# Redesigning a nanobody against a nucleoid-associated protein

The target was the nucleoid-associated protein BGO68_06330 from Amoebophilaceae: MKDFMQMLSQVKEAQAKIQEVQQKVAQLQATGESGAGLVQVTVNGNKKILHIQIDPSIIQADEQQTLQDLIVAAVNMAMQRVDAKIKEMVQAHTAGVLGNLPVDLLL

The starting binder was a 116-residue nanobody: EVQLQASGGGLVQAGGSLRLSCAASRSISDFLFMGWYRQAPGKQRELVASIFKDGRTNYPDSVKGRFAISRDNAENTVYLQMNSLKPEDTAVYYCNTQDSLGKEFWGQGTQVTVSS

Predicted starting complex, target first:
């Protein structure tokens, strides 16, 4: 009984820590840019795109392929940057408690 | 992996000209764009020229009409022709490129010093 209750307490503590980390991840943001700033994209830790800013100079019908390529690059850069922030934050908040759990399983 | 080698910097009198080169370790025709940036001490890095895959160029007002970017796909090299140089153009100049995955590649800087 005592060993079972101690195990349940450890599981509850780990679940509370995971929820704390998930809440902090959702608040993270990162911005990617392309074309030297002509396109800027902001994402959060839940991989949602929050904002896209496009310089009006690239919004023309004969520049459609260039604009599309710049959007793809800015989104990918933003996603890579937020991934780096998530990994750093999860490692800082879970060292010694969650062991070597894969970051992707927490998200 | 892409290696970029910037060169051609030096000391020049105001009103003079310099030509910078940025040689790439692989074909430059595959990049979304290539750009030149500069950074003076204590200031943020700023774009001074870019050339897109389709050949379009872009310049900020501070250098428009004085700087010209061009490329030579056969030599995998991008050039920055700088004319009518001013002391405020003094900076370390960097070239860069970006692929469609958003990854940036930067060359080492080359110093440009414009004396009055």
């Amino acid at each position: 009984m005592k060993d079972f209750m101690q195990m349940l307490s450890q599981v509850k503590e780990a679940q509370a820590k995971i929820q704390e980390v998930q809440q902090k991840v959702a608040q993270l943001q990162a911005t990617g840019e392309s074309g030297a700033g002509l396109v800027q994209v902001t994402v959060n830790g839940n991989k949602k795109i929050l904002h896209i800013q496009i310089d009006p100079s690239i919004i023309q019908a004969d520049e459609q392929q260039t604009l599309q390529d710049l959007i793809v690059a800015a989104v990918n850069m933003a996603m890579q940057r937020v991934d780096a922030k998530i990994k750093e934050m999860v490692q800082a908040h879970t060292a010694g408690v969650l062991g070597n759990l894969p970051v992707d399983l927490l998200l | 992996e892409v290696q970029l080698q910037a060169s051609g910097g030096g000391l020049v009198q105001a009103g003079g000209s310099l030509r910078l080169s940025c040689a790439a370790s692989r074909s430059i025709s595959d990049f979304l764009f290539m750009g030149w940036y500069r950074q003076a001490p204590g200031k943020q890095r700023e774009l001074v020229a870019s050339i897109f895959k389709d050949g379009r160029t872009n310049y900020p007002d501070s250098v428009k009409g004085r700087f010209a970017i061009s490329r030579d796909n056969a030599e995998n090299t991008v050039y920055l022709q700088m004319n009518s140089l001013k002391p405020e153009d003094t900076a370390v100049y960097y070239c860069n490129t970006q692929d469609s995955l958003g990854k940036e590649f930067w060359g080492q800087g080359t110093q440009v010093t414009v004396s009055s």

The target site was largely helical, including Thr66, Asp69, Leu70, Val72, Ala73, Asn76, Met77 and Gln80. Beside these lay strand residues Glu33, Ser34 and Leu38, and loop residues Gly35, Ala36 and Glu63.

Nothing here was made or measured; all structures and binding effects are predictions. Residues are numbered sequentially along each chain, without an antibody numbering scheme. Every change was to the binder, and each step was compared with the reference, the best design up to that point.

## Phe33 to Leu, Glu104 to Asp

In CDR1, the first binding loop, Phe33 rested against target Gly35. In CDR3, Glu104 lay on target Met77. The variant showed poorer predicted binding and could not be placed reliably. Both replacements were smaller and may have fallen short of their partners.

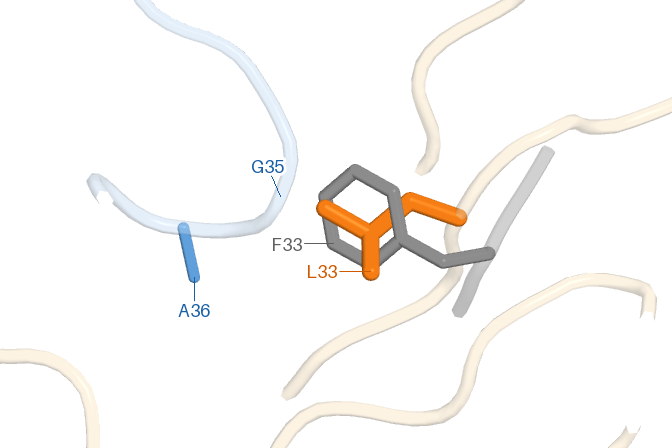
Phe33 to Leu beside Gly35 and Ala36, with the old side chain gray, the new one orange and target residues blue. These views use one predicted model apiece and draw its polar contacts as dashes; the text follows the consensus of the predictions, so the two can differ.

## Gln98 to Pro, Gly102 to Arg

In CDR3, Gln98 hydrogen-bonded to the backbone of target Glu33 and touched Ser34, while Gly102 grazed target Ala73, Asn76 and Met77. With these changes, predicted affinity fell. The binding geometry was uncertain, but proline cannot make glutamine's side-chain hydrogen bond, and arginine may have been too bulky.

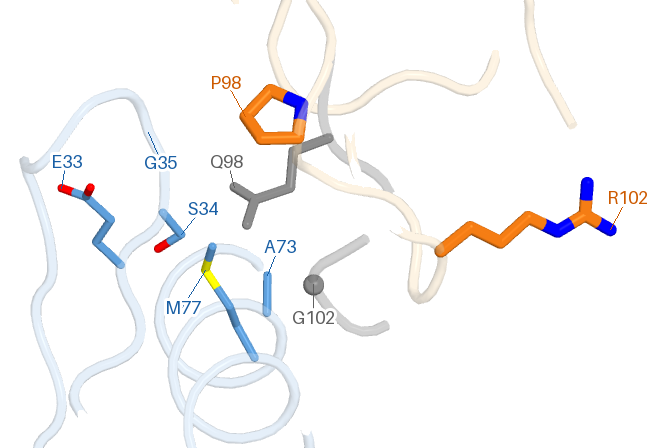
Gln98 to Pro and Gly102 to Arg, laid onto the earlier pose, with target Glu33, Ser34, Gly35, Ala73 and Met77.

## Leu32 to Arg, Leu101 to Ser

Leu32 in CDR1 leaned on target Asp69, and Leu101 in CDR3 brushed the same helix. Relative to the reference, this pair was predicted to bind worse. No dependable arrangement emerged, so there was no evidence that arginine paired with the nearby aspartate.

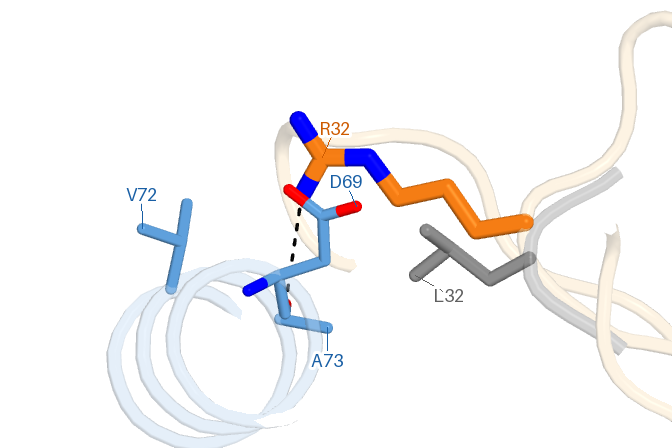
Leu32 to Arg near target Asp69, Val72 and Ala73.

## Leu32 to Ile, Arg56 to Leu

Leu32 touched target Asp69, and Arg56 in CDR2 formed a salt bridge with target Glu63. These changes were expected to leave the binder far better able to bind, and the variant became the reference.

Ile32 reached Ala73 as well as Asp69, and Leu56 lay against Glu63. Binder Phe33 gained target Ala36, while binder Phe52 traded Gly35 for Thr66. A snugger overall fit may explain the gain, though neither change was tested alone.

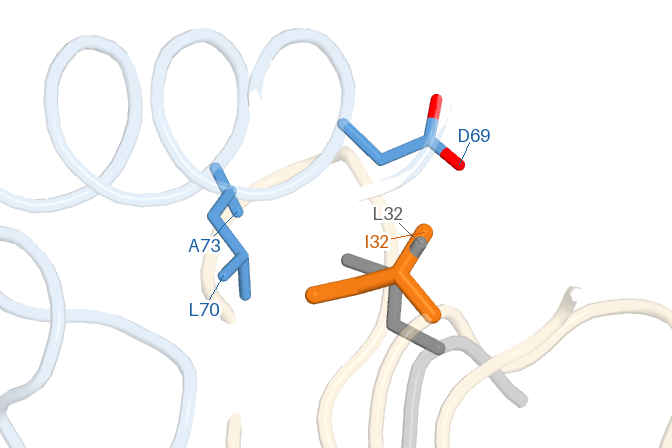
Leu32 to Ile with target Asp69, Leu70 and Ala73.

## Asp99 to Arg, Gly102 to Asp

Both CDR3 residues skimmed target Ala73, and Gly102 also approached Asn76 and Met77. The changes rendered the modelled binder much less sticky, with no trustworthy placement. Moving charges around beside this uncharged patch may have been costly, as may losing glycine's flexibility.

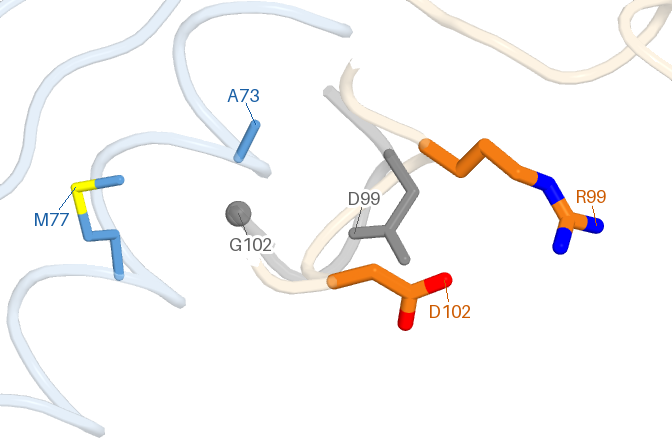
Asp99 to Arg and Gly102 to Asp, laid onto the earlier pose, near target Ala73 and Met77.

## Lys53 to Tyr, Leu56 to Lys

In CDR2, Lys53 made glancing contact with target Asp69, and Leu56 rested on target Glu63. In the predictions, the variant performed far worse than the reference.

Lys56 formed a salt bridge with Glu63, but Tyr53 found no lasting partner and binder Ile32 lost target Ala73. Removing the positive charge near Asp69 may have hurt.

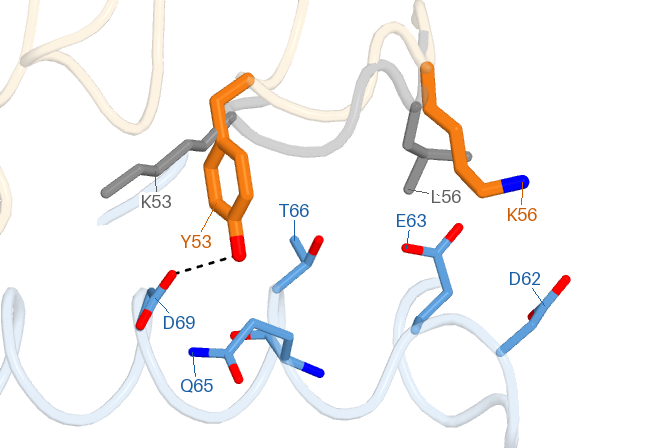
Lys53 to Tyr and Leu56 to Lys among target Asp62, Glu63, Gln65, Thr66 and Asp69.

## Ser100 to Pro, Gly102 to Ile

The backbone of Ser100 hydrogen-bonded to target Asn76, with Gly102 lightly touching the same helix. The variant showed much poorer computed binding. Its position was unresolved, but rigid proline and branched isoleucine both restrict the backbone and could have distorted CDR3.

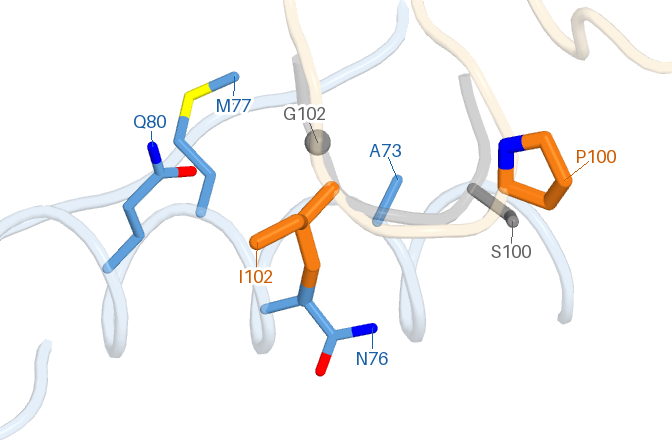
Ser100 to Pro and Gly102 to Ile near target Ala73, Asn76, Met77 and Gln80.

## Ser29 to Leu, Leu56 to Lys

Ser29 in CDR1 had no consistent partner, while Leu56 lay on target Glu63. Predicted affinity roughly held, and the reference stayed.

Leu29 also made no lasting contact, and Lys56 again bridged to Glu63 without evident benefit. Since lysine was tolerated here, Tyr53 was the likelier cause of the earlier loss.

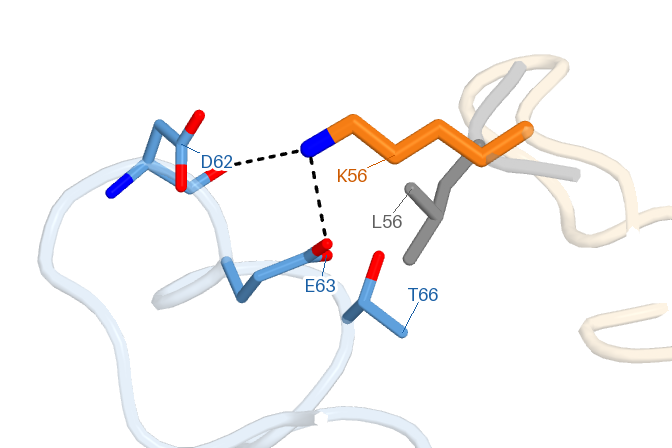
Leu56 to Lys with target Asp62, Glu63 and Thr66.

## Ser100 to Val, Leu101 to Pro

Ser100 held target Asn76 through its backbone, and Leu101 grazed target Ala73, Asn76, Met77 and Gln80. This pair was predicted to bind far worse than the reference.

Val100 touched Asp69 and Val72 and made a backbone hydrogen bond with Ala73, while Pro101 took over the bond to Asn76. Elsewhere, binder Ile32 lost Ala73 and binder Leu56 lost Glu63. CDR3 seemed to have shifted at the other loops' expense.

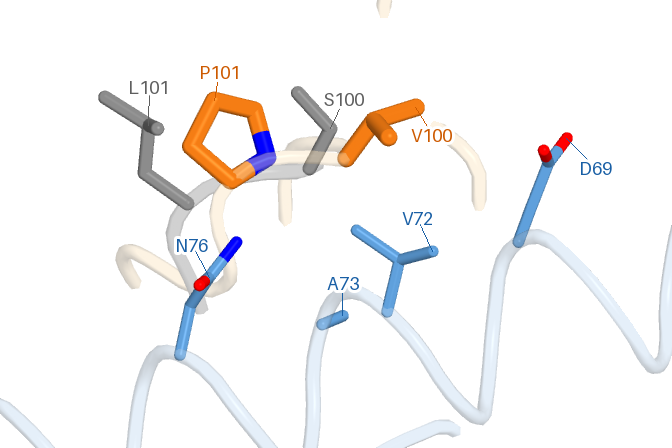
Ser100 to Val and Leu101 to Pro against target Asp69, Val72, Ala73 and Asn76.

## Leu101 to Asp, Gly102 to Ile

Both residues sat lightly over target Ala73, Asn76 and Met77. The changes were expected to leave the binder much less able to bind, and no convincing complex emerged. Every variant replacing Gly102 had lost ground, suggesting a need for smallness or flexibility there, although each carried another change too.

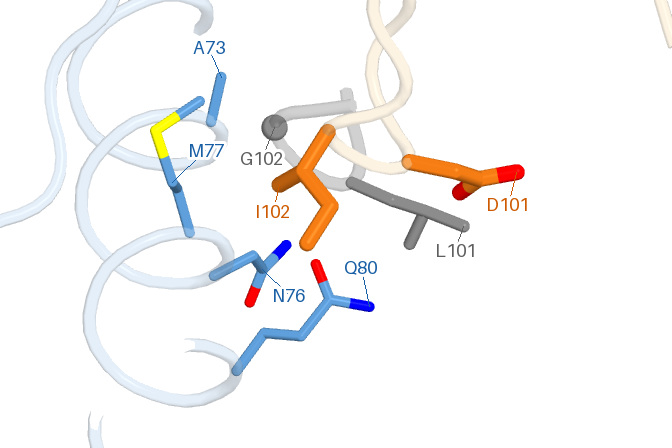
Leu101 to Asp and Gly102 to Ile near target Ala73, Asn76, Met77 and Gln80.

## Asp54 to Ser, Leu101 to Gly

Asp54 in CDR2 hydrogen-bonded to target Thr66 but sat near the similarly charged Glu63. Leu101 only brushed the target helix. The changes made the modelled binder stickier, and both were carried forward.

Ser54 hydrogen-bonded to both Thr66 and Glu63, while Gly101 remained in light contact. Exchanging charge repulsion for a hydrogen bond is a plausible explanation, though a more flexible CDR3 could also have helped.

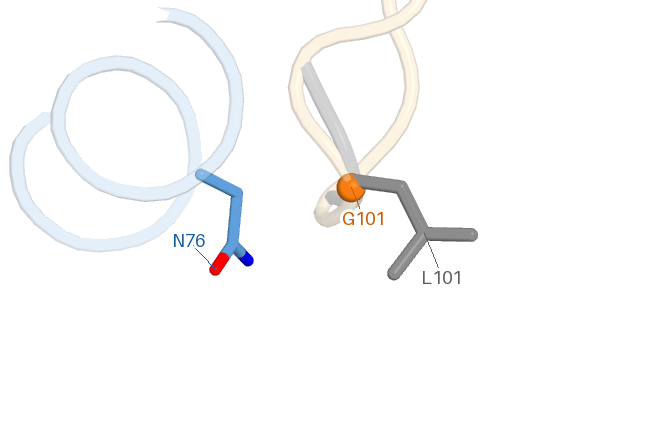
Leu101 to Gly beside target Asn76.

## Ile32 to Ala, Ser100 to Ala

Ile32 now covered target Asp69, Leu70 and Ala73, and Ser100 still bonded to target Asn76. The variant's predicted performance was far below the reference's.

Ala100 kept the backbone bond, and framework Leu47 picked up target Ala36, but Ala32 scarcely reached Asp69 and Leu70. Lost packing at position 32 was the likelier cause.

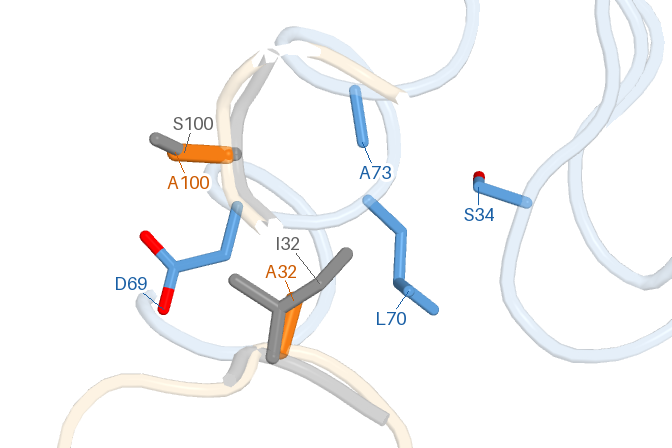
Ile32 to Ala and Ser100 to Ala with target Ser34, Asp69, Leu70 and Ala73.

## Phe52 to Leu, Glu104 to Tyr

Phe52 in CDR2 nestled against target Leu38, Ile58, Thr66 and Leu70, while Glu104 touched target Met77. The variant showed essentially unchanged predicted binding and was not kept.

Leu52 retained only Leu38 and Thr66. Tyr104 lay against Met77 and Glu33, hydrogen-bonding to Glu33 and the backbone of Gly35 and Ala36. A loss at one position may have offset a gain at the other.

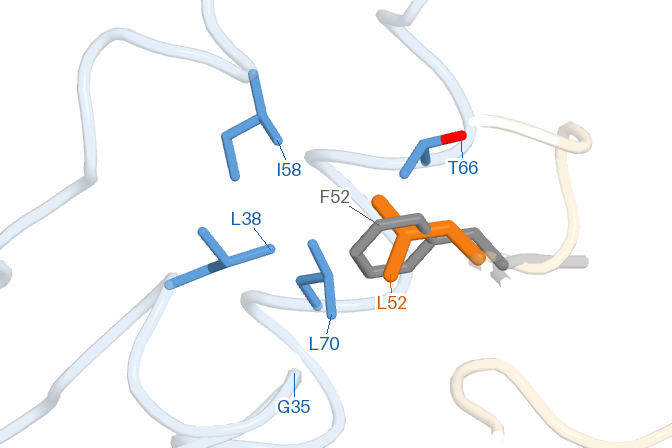
Phe52 to Leu with target Gly35, Leu38, Ile58, Thr66 and Leu70.

## Phe52 to His, Gly101 to Leu

Phe52 occupied that largely hydrophobic target patch, and Gly101 skimmed the helix. With these changes, computed affinity fell sharply.

His52 touched and hydrogen-bonded to Thr66 but lost Leu38, Ile58 and Leu70. Leu101 made a backbone bond to target Gln80, while binder Ser54 lost its bond to Glu63. Earlier references had tolerated Leu101, so the polar histidine was the stronger suspect.

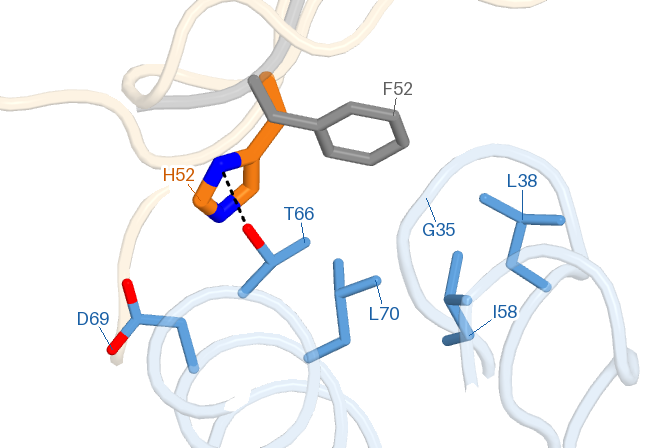
Phe52 to His with target Gly35, Leu38, Ile58, Thr66, Asp69 and Leu70.

## Phe33 to Tyr, Glu104 to Asn

Phe33 lay over target Gly35 and Ala36, and Glu104 against target Met77. Relative to the reference, the pair was predicted to bind worse.

Tyr33 kept both contacts, whereas Asn104 hardly reached Met77. Like aspartate earlier, asparagine may have been too short, though tyrosine's added hydroxyl could also have carried a cost.

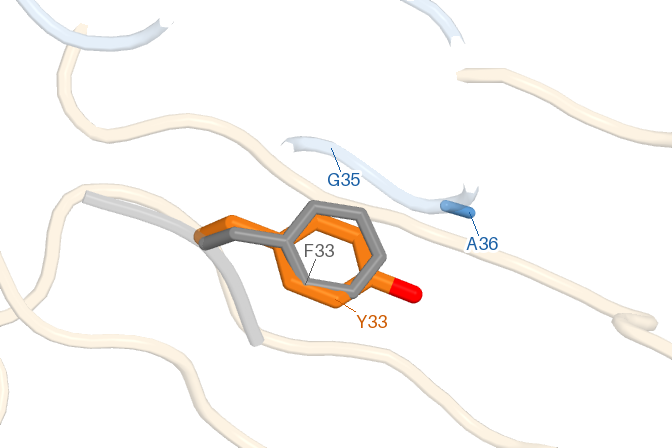
Phe33 to Tyr over target Gly35 and Ala36.

## Ser100 to Leu, Glu104 to Ile

Ser100 offered its backbone bond to target Asn76, and Glu104 rested on target Met77. The changes were expected to leave the binder better able to bind, and both were kept.

Leu100 preserved that bond and added packing against target Asp69 and Val72. Valine had reached the same pair, but in a variant where the Asn76 bond moved. Ile104 gave Met77 a hydrophobic partner. Either change could account for the gain.

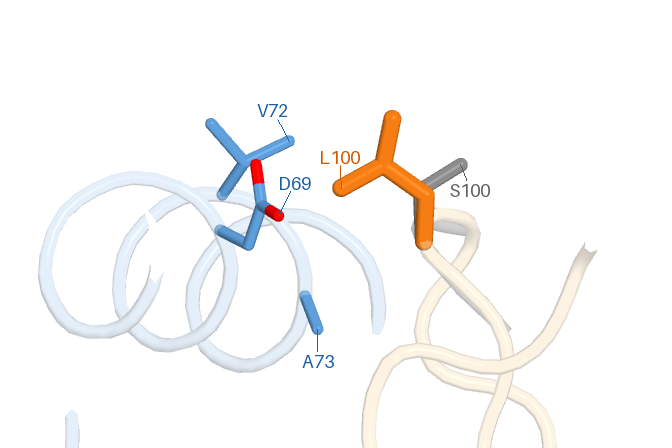
Ser100 to Leu against target Asp69, Val72 and Ala73.

## The resulting design

That last variant was the best overall: EVQLQASGGGLVQAGGSLRLSCAASRSISDFIFMGWYRQAPGKQRELVASIFKSGLTNYPDSVKGRFAISRDNAENTVYLQMNSLKPEDTAVYYCNTQDLGGKIFWGQGTQVTVSS

It carried Ile32, Ser54, Leu56, Leu100, Gly101 and Ile104. It was predicted to bind far better than the starting nanobody, with a confidently modelled interface.

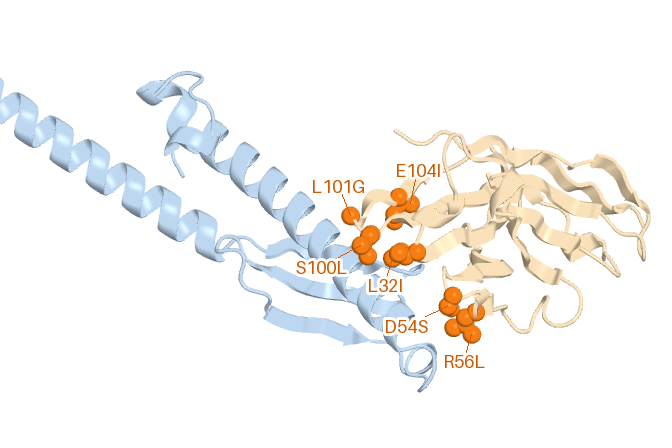
The final complex, with the target pale blue, the binder pale orange and side chains that differ from the start as orange spheres.

## What this target wants

The predictions favor hydrophobic binder side chains along the target's helical face: Ile32 on Asp69 and Leu70, Leu100 on Asp69 and Val72, and Ile104 on Met77. Binder Phe52 suits the patch around target Leu38, Ile58 and Leu70, and binder Phe33 covers target Gly35 and Ala36.

The favored polar contacts run from binder Gln98 to the backbone of target Glu33 and Gly35, from neutral Ser54 to target Glu63 and Thr66, and from the backbone of binder residue 100 to target Asn76. Binder position 56 accepts leucine or lysine, with no apparent need for a salt bridge.

Because the changes came in pairs, the cautions are inferences. The predictions favor keeping binder Lys53 and Gly102, and avoiding proline in CDR3, alanine or arginine at 32, histidine at 52, a negative charge at 54 and short polar side chains at 104.